User: The target is protein ZMO0507 from Sphingomonadales, possibly just one domain of it: MFSFSINTGSKKTLYSDLLTTLKELLSEEGDPIANMANTAALIWTYMPDLNWVGFYRAIRSYLILGPFQGKVACVKIPYGRGVCGTAAATGRIQCVRDVHTYPNHISCDPSAASELVIPIRGRQNQILAVIDLESPTMGRFDAEDVEGCSRLMEVLGRFLG

The starting design is a 63-residue minibinder: NQEEKDLLEAIKIILKAAKEDGNFTNFKYFAKEMLEEVIRLVEKHFPEEITEEELKKKLDEAQ

Structure prediction before any mutation:
């Protein structure tokens, strides 16, 4: 059984502890699906005020639903479509304060108000997936979340290919 | 058909981002198994964005 020591008192401490924990967790398990599943569960457990966290795998011109925590979701998203599709196609982080003002938005869960999507790059700097974090709170994700989650995804990406 | 429409839209967005960033790695990976066909589609549908010669040069430079 895993036992983690994660301090959630500040975002700086939270992300530092999450990063240390993730590195330890990934060292013991090499399977990409397992690594993504445990990463989603870890974030779900310790990051407050999320209503969804999960992965979409980049396959040709589509994003296909991977491991996640939360309610059922869209299975297949074209590149360039919605927040996730835009992140995959552009290779750029999408941090959306209010999803309802986002052009080309795909509403899979109407309770989501804000969203953070980060492309996940493998060892050859290729985009293999995106992580999608959603919250019912407008403006949930700030620069600390972008930086902290980006560091987590840099670590995870090395274990995806 | 719809798959071709989806592909052309993806190419349009990925190409624009690659040009803006000066980094064609994402484009190269996306096209990898269909590289010559994707190059022909770019020349046919997006000639004002980049020429075939320029695209091939950028893809050779990409990691």
């Amino acid at each position: 059984m895993f036992s983690f020591s994660i301090n959630t008192g500040s975002k700086k401490t939270l992300y530092s502890d999450l990063l240390t924990t993730l590195k330890e967790l990934l060292s013991e398990e090499g399977d990409p699906i397992a690594n993504m599943a445990n990463t989603a569960a870890l974030i779900w457990t310790y990051m407050p005020d999320l209503n969804w966290v999960g992965f979409y795998r980049a396959i040709r011109s589509y994003l296909i639903l991977g491991p996640f925590q939360g309610k059922v979701a869209c299975v297949k998203i074209p590149y360039g479509r919605g927040v996730c599709g835009t992140a995959a196609a552009t290779g750029r982080i999408q941090c959306v304060r209010d999803v309802h003002t986002y052009p080309n938005h795909i509403s899979c869960d109407p309770s989501a108000a804000s969203e953070l999507v980060i492309p996940i790059r493998g060892r050859q700097n290729q985009i293999l997936a995106v992580i999608d974090l959603e919250s019912p709170t407008m403006g949930r994700f700030d620069a600390e979340d972008v930086e902290g989650c980006s560091r987590l995804m840099e670590v995870l990406g090395r274990f995806l290919g | 058909n719809q798959e071709e429409k989806d592909l052309l839209e993806a190419i349009k967005i990925i190409l624009k981002a690659a040009k803006e960033d000066g980094n064609f790695t994402n484009f190269k990976y996306f096209a990898k198994e269909m590289l010559e066909e994707v190059i022909r589609l770019v020349e046919k549908h997006f000639p004002e964005e980049i020429t075939e010669e320029e695209l091939k040069k950028k893809l050779d430079e990409a990691q």

Where do they meet?

Expert: The site spans the target's helical A88, A89 and T90, strand residues Y62 and P78, and loops carrying R60, S61, Y79 to R81, G91, R92 and Q124 to I127. The binder meets it mainly with its first two helices. All structures and outcomes here are model predictions, so experiments might show something different.

User: Each step mutates the parent, meaning the best binder so far. Does I13V, in helix 1, hurt binding?

Expert: Yes, it is predicted to hurt. I13 rests against the target's G80 and A89, whereas the valine variant cannot be placed reliably. Valine is one carbon shorter and may fill that space less well in this parent.

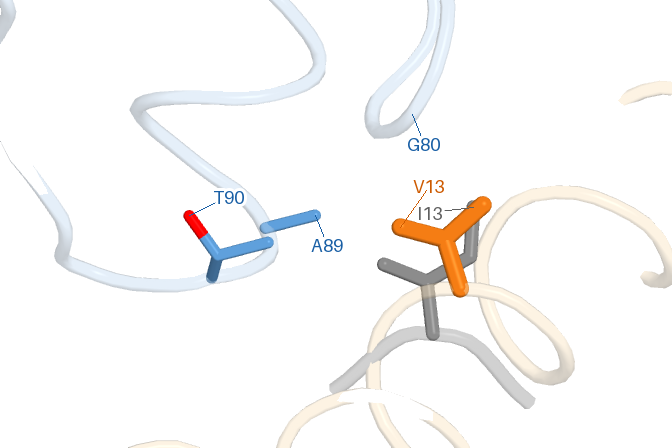
I13V beside the target's G80, A89 and T90, with the old side chain gray, the new one orange and target residues blue. These views use one predicted model apiece and draw its polar contacts as dashes; some don't hold up in repeat predictions, and the text doesn't count them.

User: Is the binder worse than the parent after N26F+Y29V, in helix 2?

Expert: Yes, it is predicted to bind worse, with an uncertain pose. N26 hydrogen-bonds to the target's backbone at A88 and A89, which a phenylalanine side chain cannot do. Y29 lies against the target's Q126, and valine has less reach. Either loss could be responsible.

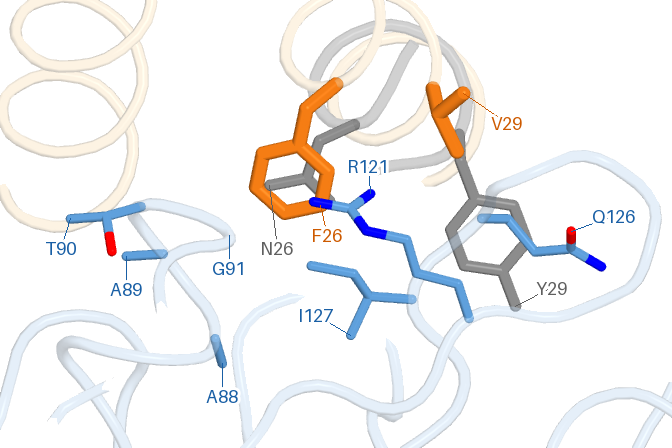
N26F+Y29V with the target's A88 to G91, Q126 and I127.

User: Does binding rise after L7M, in helix 1?

Expert: No, predicted binding stays about flat. L7 has no steady partner on the target, while the longer methionine reaches the target's S61. That contact brings no evident gain, so the starting design remains the parent.

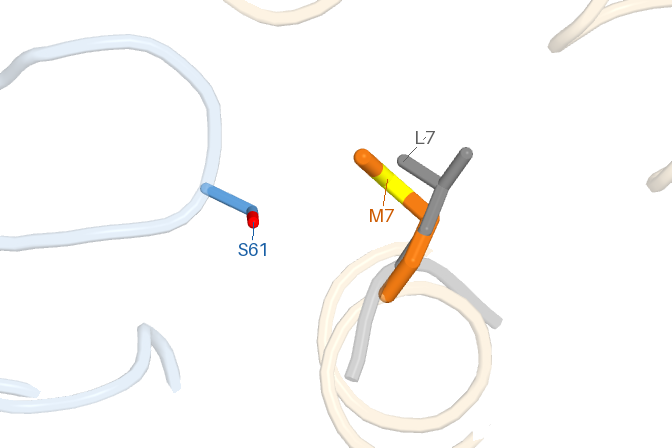
L7M near the target's S61.

User: Is I13R+E20S, in helix 1, an upgrade or a downgrade?

Expert: A predicted downgrade, with no dependable placement on the target. Arginine brings bulk and charge to the small patch formed by the target's G80 and A89, while serine gives up E20's salt bridge to the target's R92. Both are plausible costs.

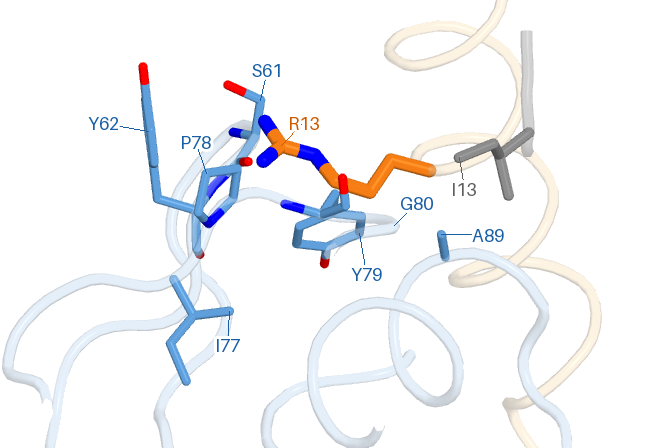
I13R, from the variant overlaid on the parent's pose, near the target's Y79, G80 and A89.

User: Does A10I, in the same helix, hurt binding?

Expert: Yes, the prediction is weaker binding. A10 only grazes the target's Y79, and with isoleucine the pose becomes doubtful. Light contact need not mean spare room, and a branched side chain may keep the helix from sitting close.

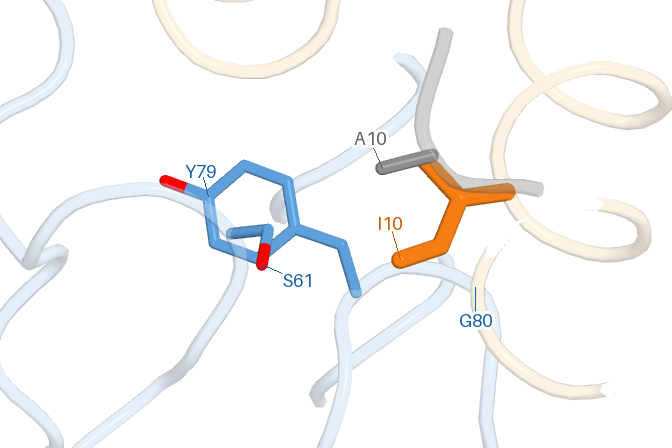
A10I beside the target's S61, Y79 and G80.

User: Is the binder worse after L35H, in helix 3?

Expert: No, it is predicted to bind far better, and this variant becomes the parent. Neither leucine nor histidine touches the target steadily, and the binder's I14 even loses contact with the target's Y79. The contacts do not explain the gain, though a shift in how the binder's helices sit together is conceivable.

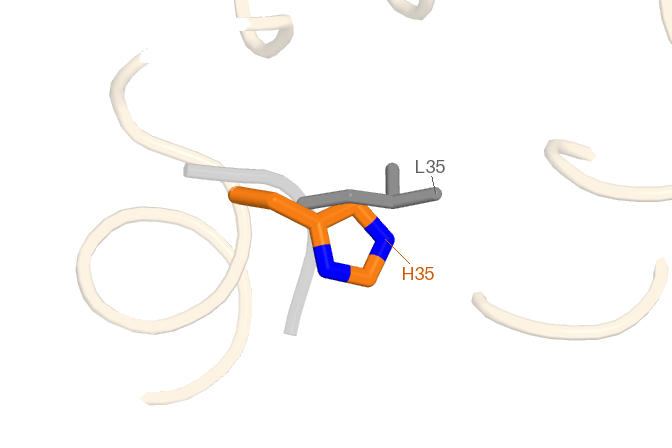
L35H, with no target residue close enough to be drawn.

User: Does binding rise with L7M on this parent?

Expert: No, predicted binding falls sharply. L7 now brushes the target's S61, and the methionine variant has no reliable pose. The same mutation is neutral in the starting design, so its effect seems to depend on the rest of the binder.

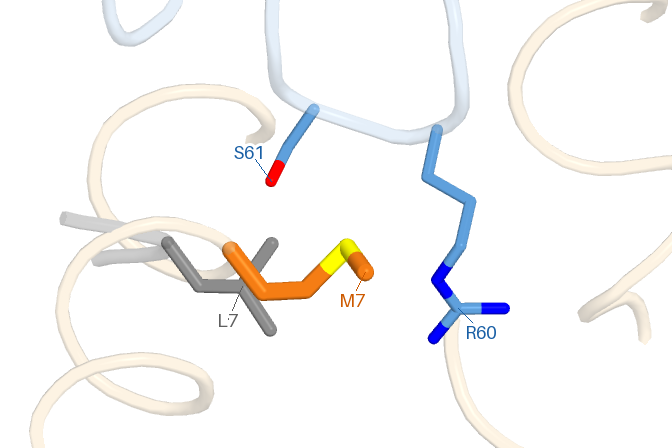
L7M near the target's R60 and S61.

User: Is Y29N an upgrade or a downgrade?

Expert: A large predicted downgrade. Asparagine keeps tyrosine's contact with the target's Q126 and adds a hydrogen bond to the backbone of N125, while the binder's I14 regains the target's Y79. However, the binder's N26 loses its bond to the target's A88, and E33 its salt bridge to the target's R60. The shorter side chain may shift helix 2, trading a local bond for losses elsewhere.

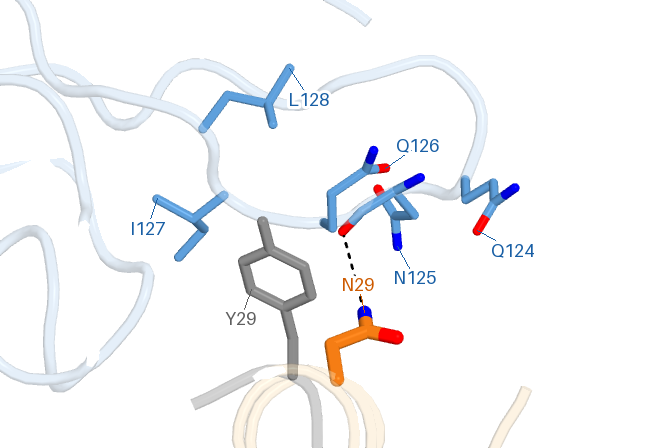
Y29N along the target's Q124 to L128.

User: Does I13V+E33D, in helix 1 and the loop after helix 2, hurt binding?

Expert: No, it is predicted to help, and the pair is carried forward. V13 keeps isoleucine's contacts with the target's G80 and A89. The shorter D33 only skims the target's R60, giving up E33's salt bridge, so the contacts offer no obvious reason for the gain. I13V alone is unfavorable in the starting design, but both H35 and D33 accompany it here, and neither new mutation can be credited separately.

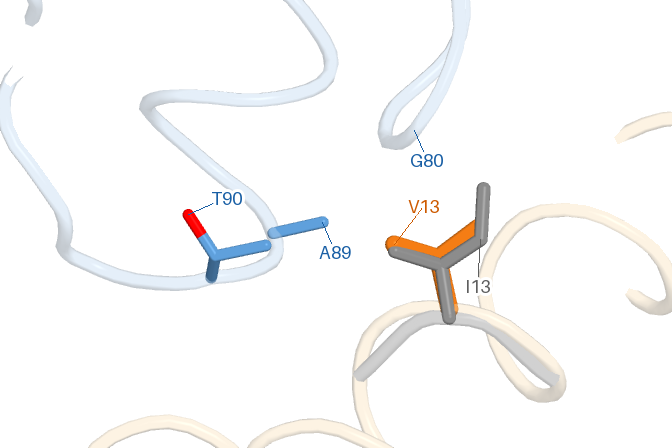
I13V beside the target's G80, A89 and T90.

User: Is the binder worse than this parent after E9K+N26D?

Expert: Yes, far worse in the prediction, and its placement is unclear. N26 bonds to the target's A88 and A89 backbone and leans on I127. Aspartate has a similar shape but lacks the amide that donates hydrogen bonds. In helix 1, E9 is just within reach of the target's R81, which could repel a lysine.

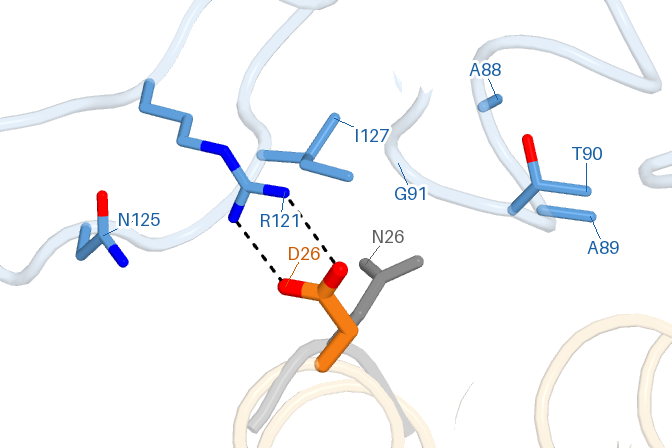
N26D with the target's A88, A89 and I127.

User: Does binding rise after V13A+I14V, in helix 1?

Expert: No, it is expected to fall steeply. A13 scarcely reaches the target's G80 and A89, where V13 sits snugly. V14 keeps I14's contact with A89 and adds the target's Y79. Thinner packing at position 13 is a reasonable suspect, although both side chains shrink together.

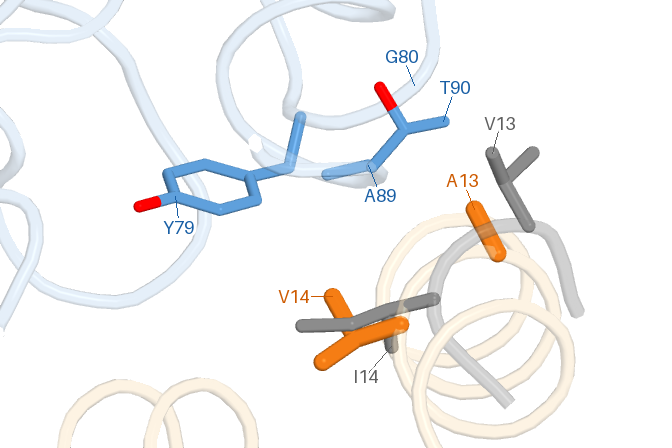
V13A+I14V against the target's Y79, G80, A89 and T90.

User: Is Y29R an upgrade or a downgrade?

Expert: A major downgrade by prediction, leaving the pose unresolved. In this parent, Y29 hydrogen-bonds to the target's Q124 as well as resting on Q126. Arginine can also donate hydrogen bonds, but its flexible, charged chain probably cannot replace a rigid ring with a hydroxyl at its tip.

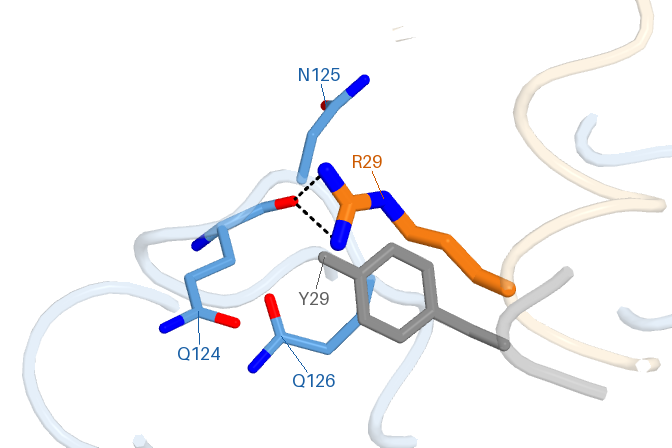
Y29R beside the target's Q124, N125 and Q126.

User: Does N26V+F30E, in helix 2, hurt binding?

Expert: Yes, it is predicted to hurt badly, and no convincing pose emerges. Valine cannot make N26's hydrogen bonds to the target's A88 and A89. Glutamate puts a charge where the ring of F30 nestles against the target's S61 and Y79. The damage cannot be divided between them.

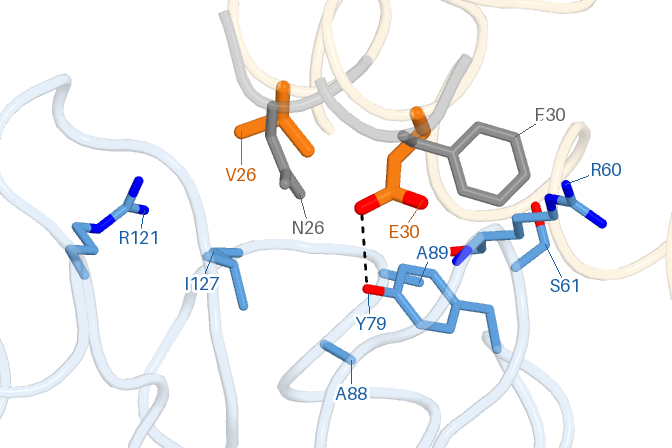
N26V+F30E with the target's S61, Y79, A88, A89 and I127.

User: Is the binder worse after Y29W+M34V, in helix 2 and the following loop?

Expert: Yes, it is predicted to bind much worse. W29 touches the target's Q124 and Q126 but lacks tyrosine's hydrogen bond to Q124. M34 spans the target's R60 and S61, while the shorter valine reaches only R60. The binder's I14 picks up the target's Y79, apparently too little to compensate.

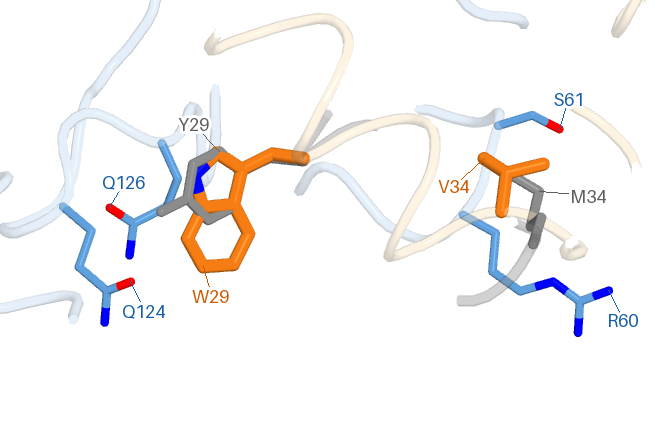
Y29W+M34V with the target's R60, S61, Q124 and Q126.

User: Does binding rise after Q2N+D33F?

Expert: No, the modelled binding drops a long way, and the pose is uncertain. Q2, at the start of helix 1, has no steady target contact. D33 lies at the fringe of the target's R60, where a bulky, uncharged ring may suit less well than an acid, though Q2N could also contribute.

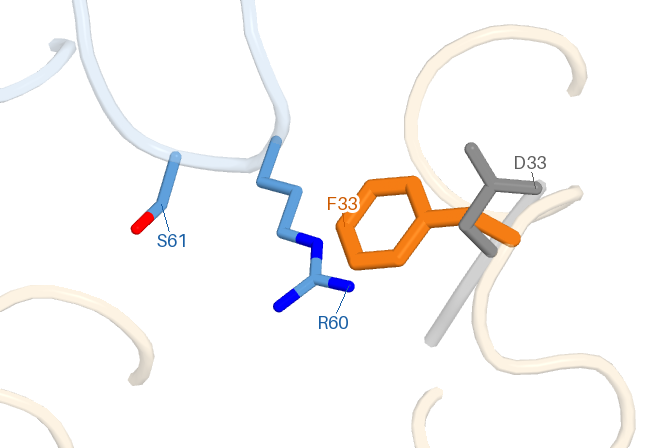
D33F near the target's R60 and S61.

User: Is E3M+Q63Y, at the binder's two ends, an upgrade or a downgrade?

Expert: A large downgrade in predicted binding. M3, like E3, only grazes the target's Y62. The binder's Q63 brushes the target's Q124 and N125, and tyrosine brushes Q124 alone. Such faint changes in contact do not explain the size of the loss.

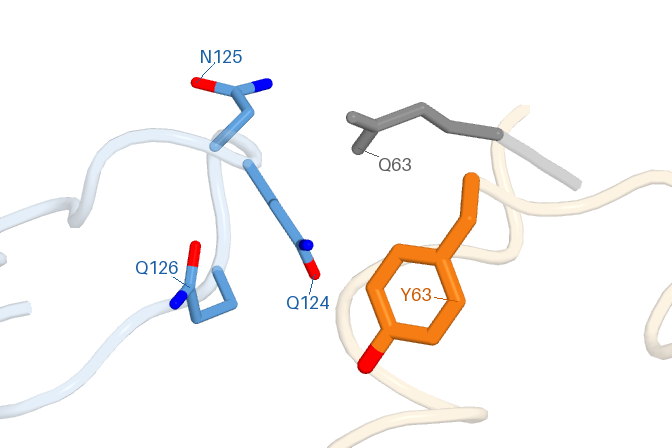
Q63Y near the target's Q124, N125 and Q126.

User: Does A17P+D21R, in helix 1, hurt binding?

Expert: Yes, severely in the prediction, with no trustworthy pose. A17 sits against the target's T90, and proline tends to break a helix. Arginine replaces D21's salt bridge to the target's R92 with a like charge. Either could unseat this end of the helix.

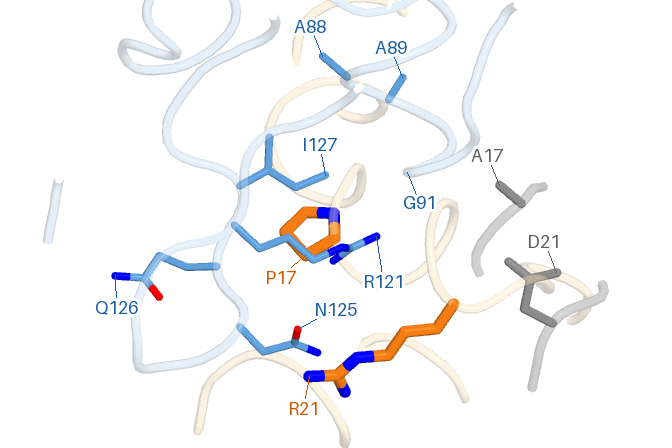
A17P+D21R, overlaid on the parent's pose, with the target's A88, A89, G91 and R121.

User: Is the binder worse after A10V+N26F?

Expert: Yes, it is predicted to bind far worse, and where it sits is doubtful. A10 now fits against the target's Y79, where valine may crowd it, as isoleucine may have done earlier. Phenylalanine again removes N26's hydrogen bonds to the target's backbone. Neither mutation is isolated here.

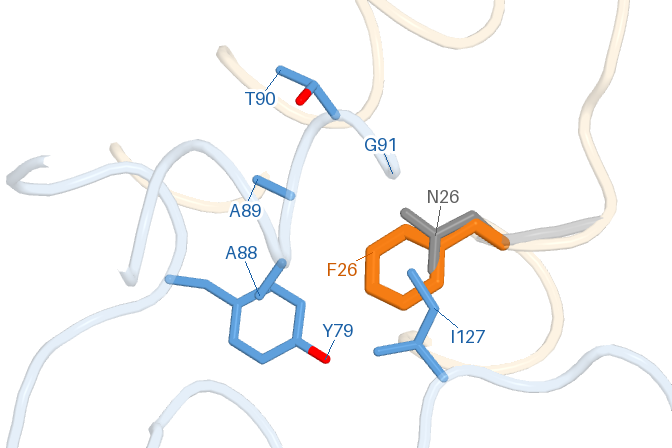
N26F, overlaid on the parent's pose, near the target's A88, A89, T90 and I127.

User: Which design comes out best overall?

Expert: The one carrying I13V+E33D+L35H, which has a confidently modelled interface and is predicted to bind far better than the start: NQEEKDLLEAIKVILKAAKEDGNFTNFKYFAKDMHEEVIRLVEKHFPEEITEEELKKKLDEAQ

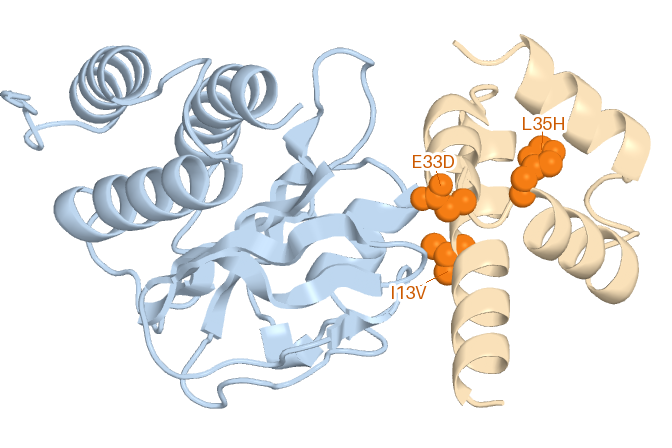
The final complex, with the target pale blue, the binder pale orange and side chains that differ from the start as orange spheres.

User: What does this target want from a binder?

Expert: The predictions favor a close-fitting, nonpolar face on helix 1, with small alanines at 10 and 17 against the target's Y79 and T90, and V13 and I14 over its G80 and A89 patch. Acids flank that face. The binder's D6 hydrogen-bonds to the target's Y62 and forms a salt bridge with R81, while E20 and D21 pair with the target's R92.

On helix 2, they favor an asparagine at 26 to bond with the target's A88 and A89 backbone, a tyrosine at 29 for its Q124 and Q126, and a phenylalanine at 30 against its S61 and Y79. The binder's M34 covers the target's R60 and S61. H35 gives the largest predicted gain without steady target contact, and D33 is favored together with V13, despite the lost salt bridge.

They argue against enlarging A10, replacing Y29, or putting methionine at 7 once H35 is present. On the weaker evidence of paired mutations, they also disfavor replacing N26, alanine or arginine at 13, a charge at 30, proline within helix 1, and positive charges facing the target's arginines.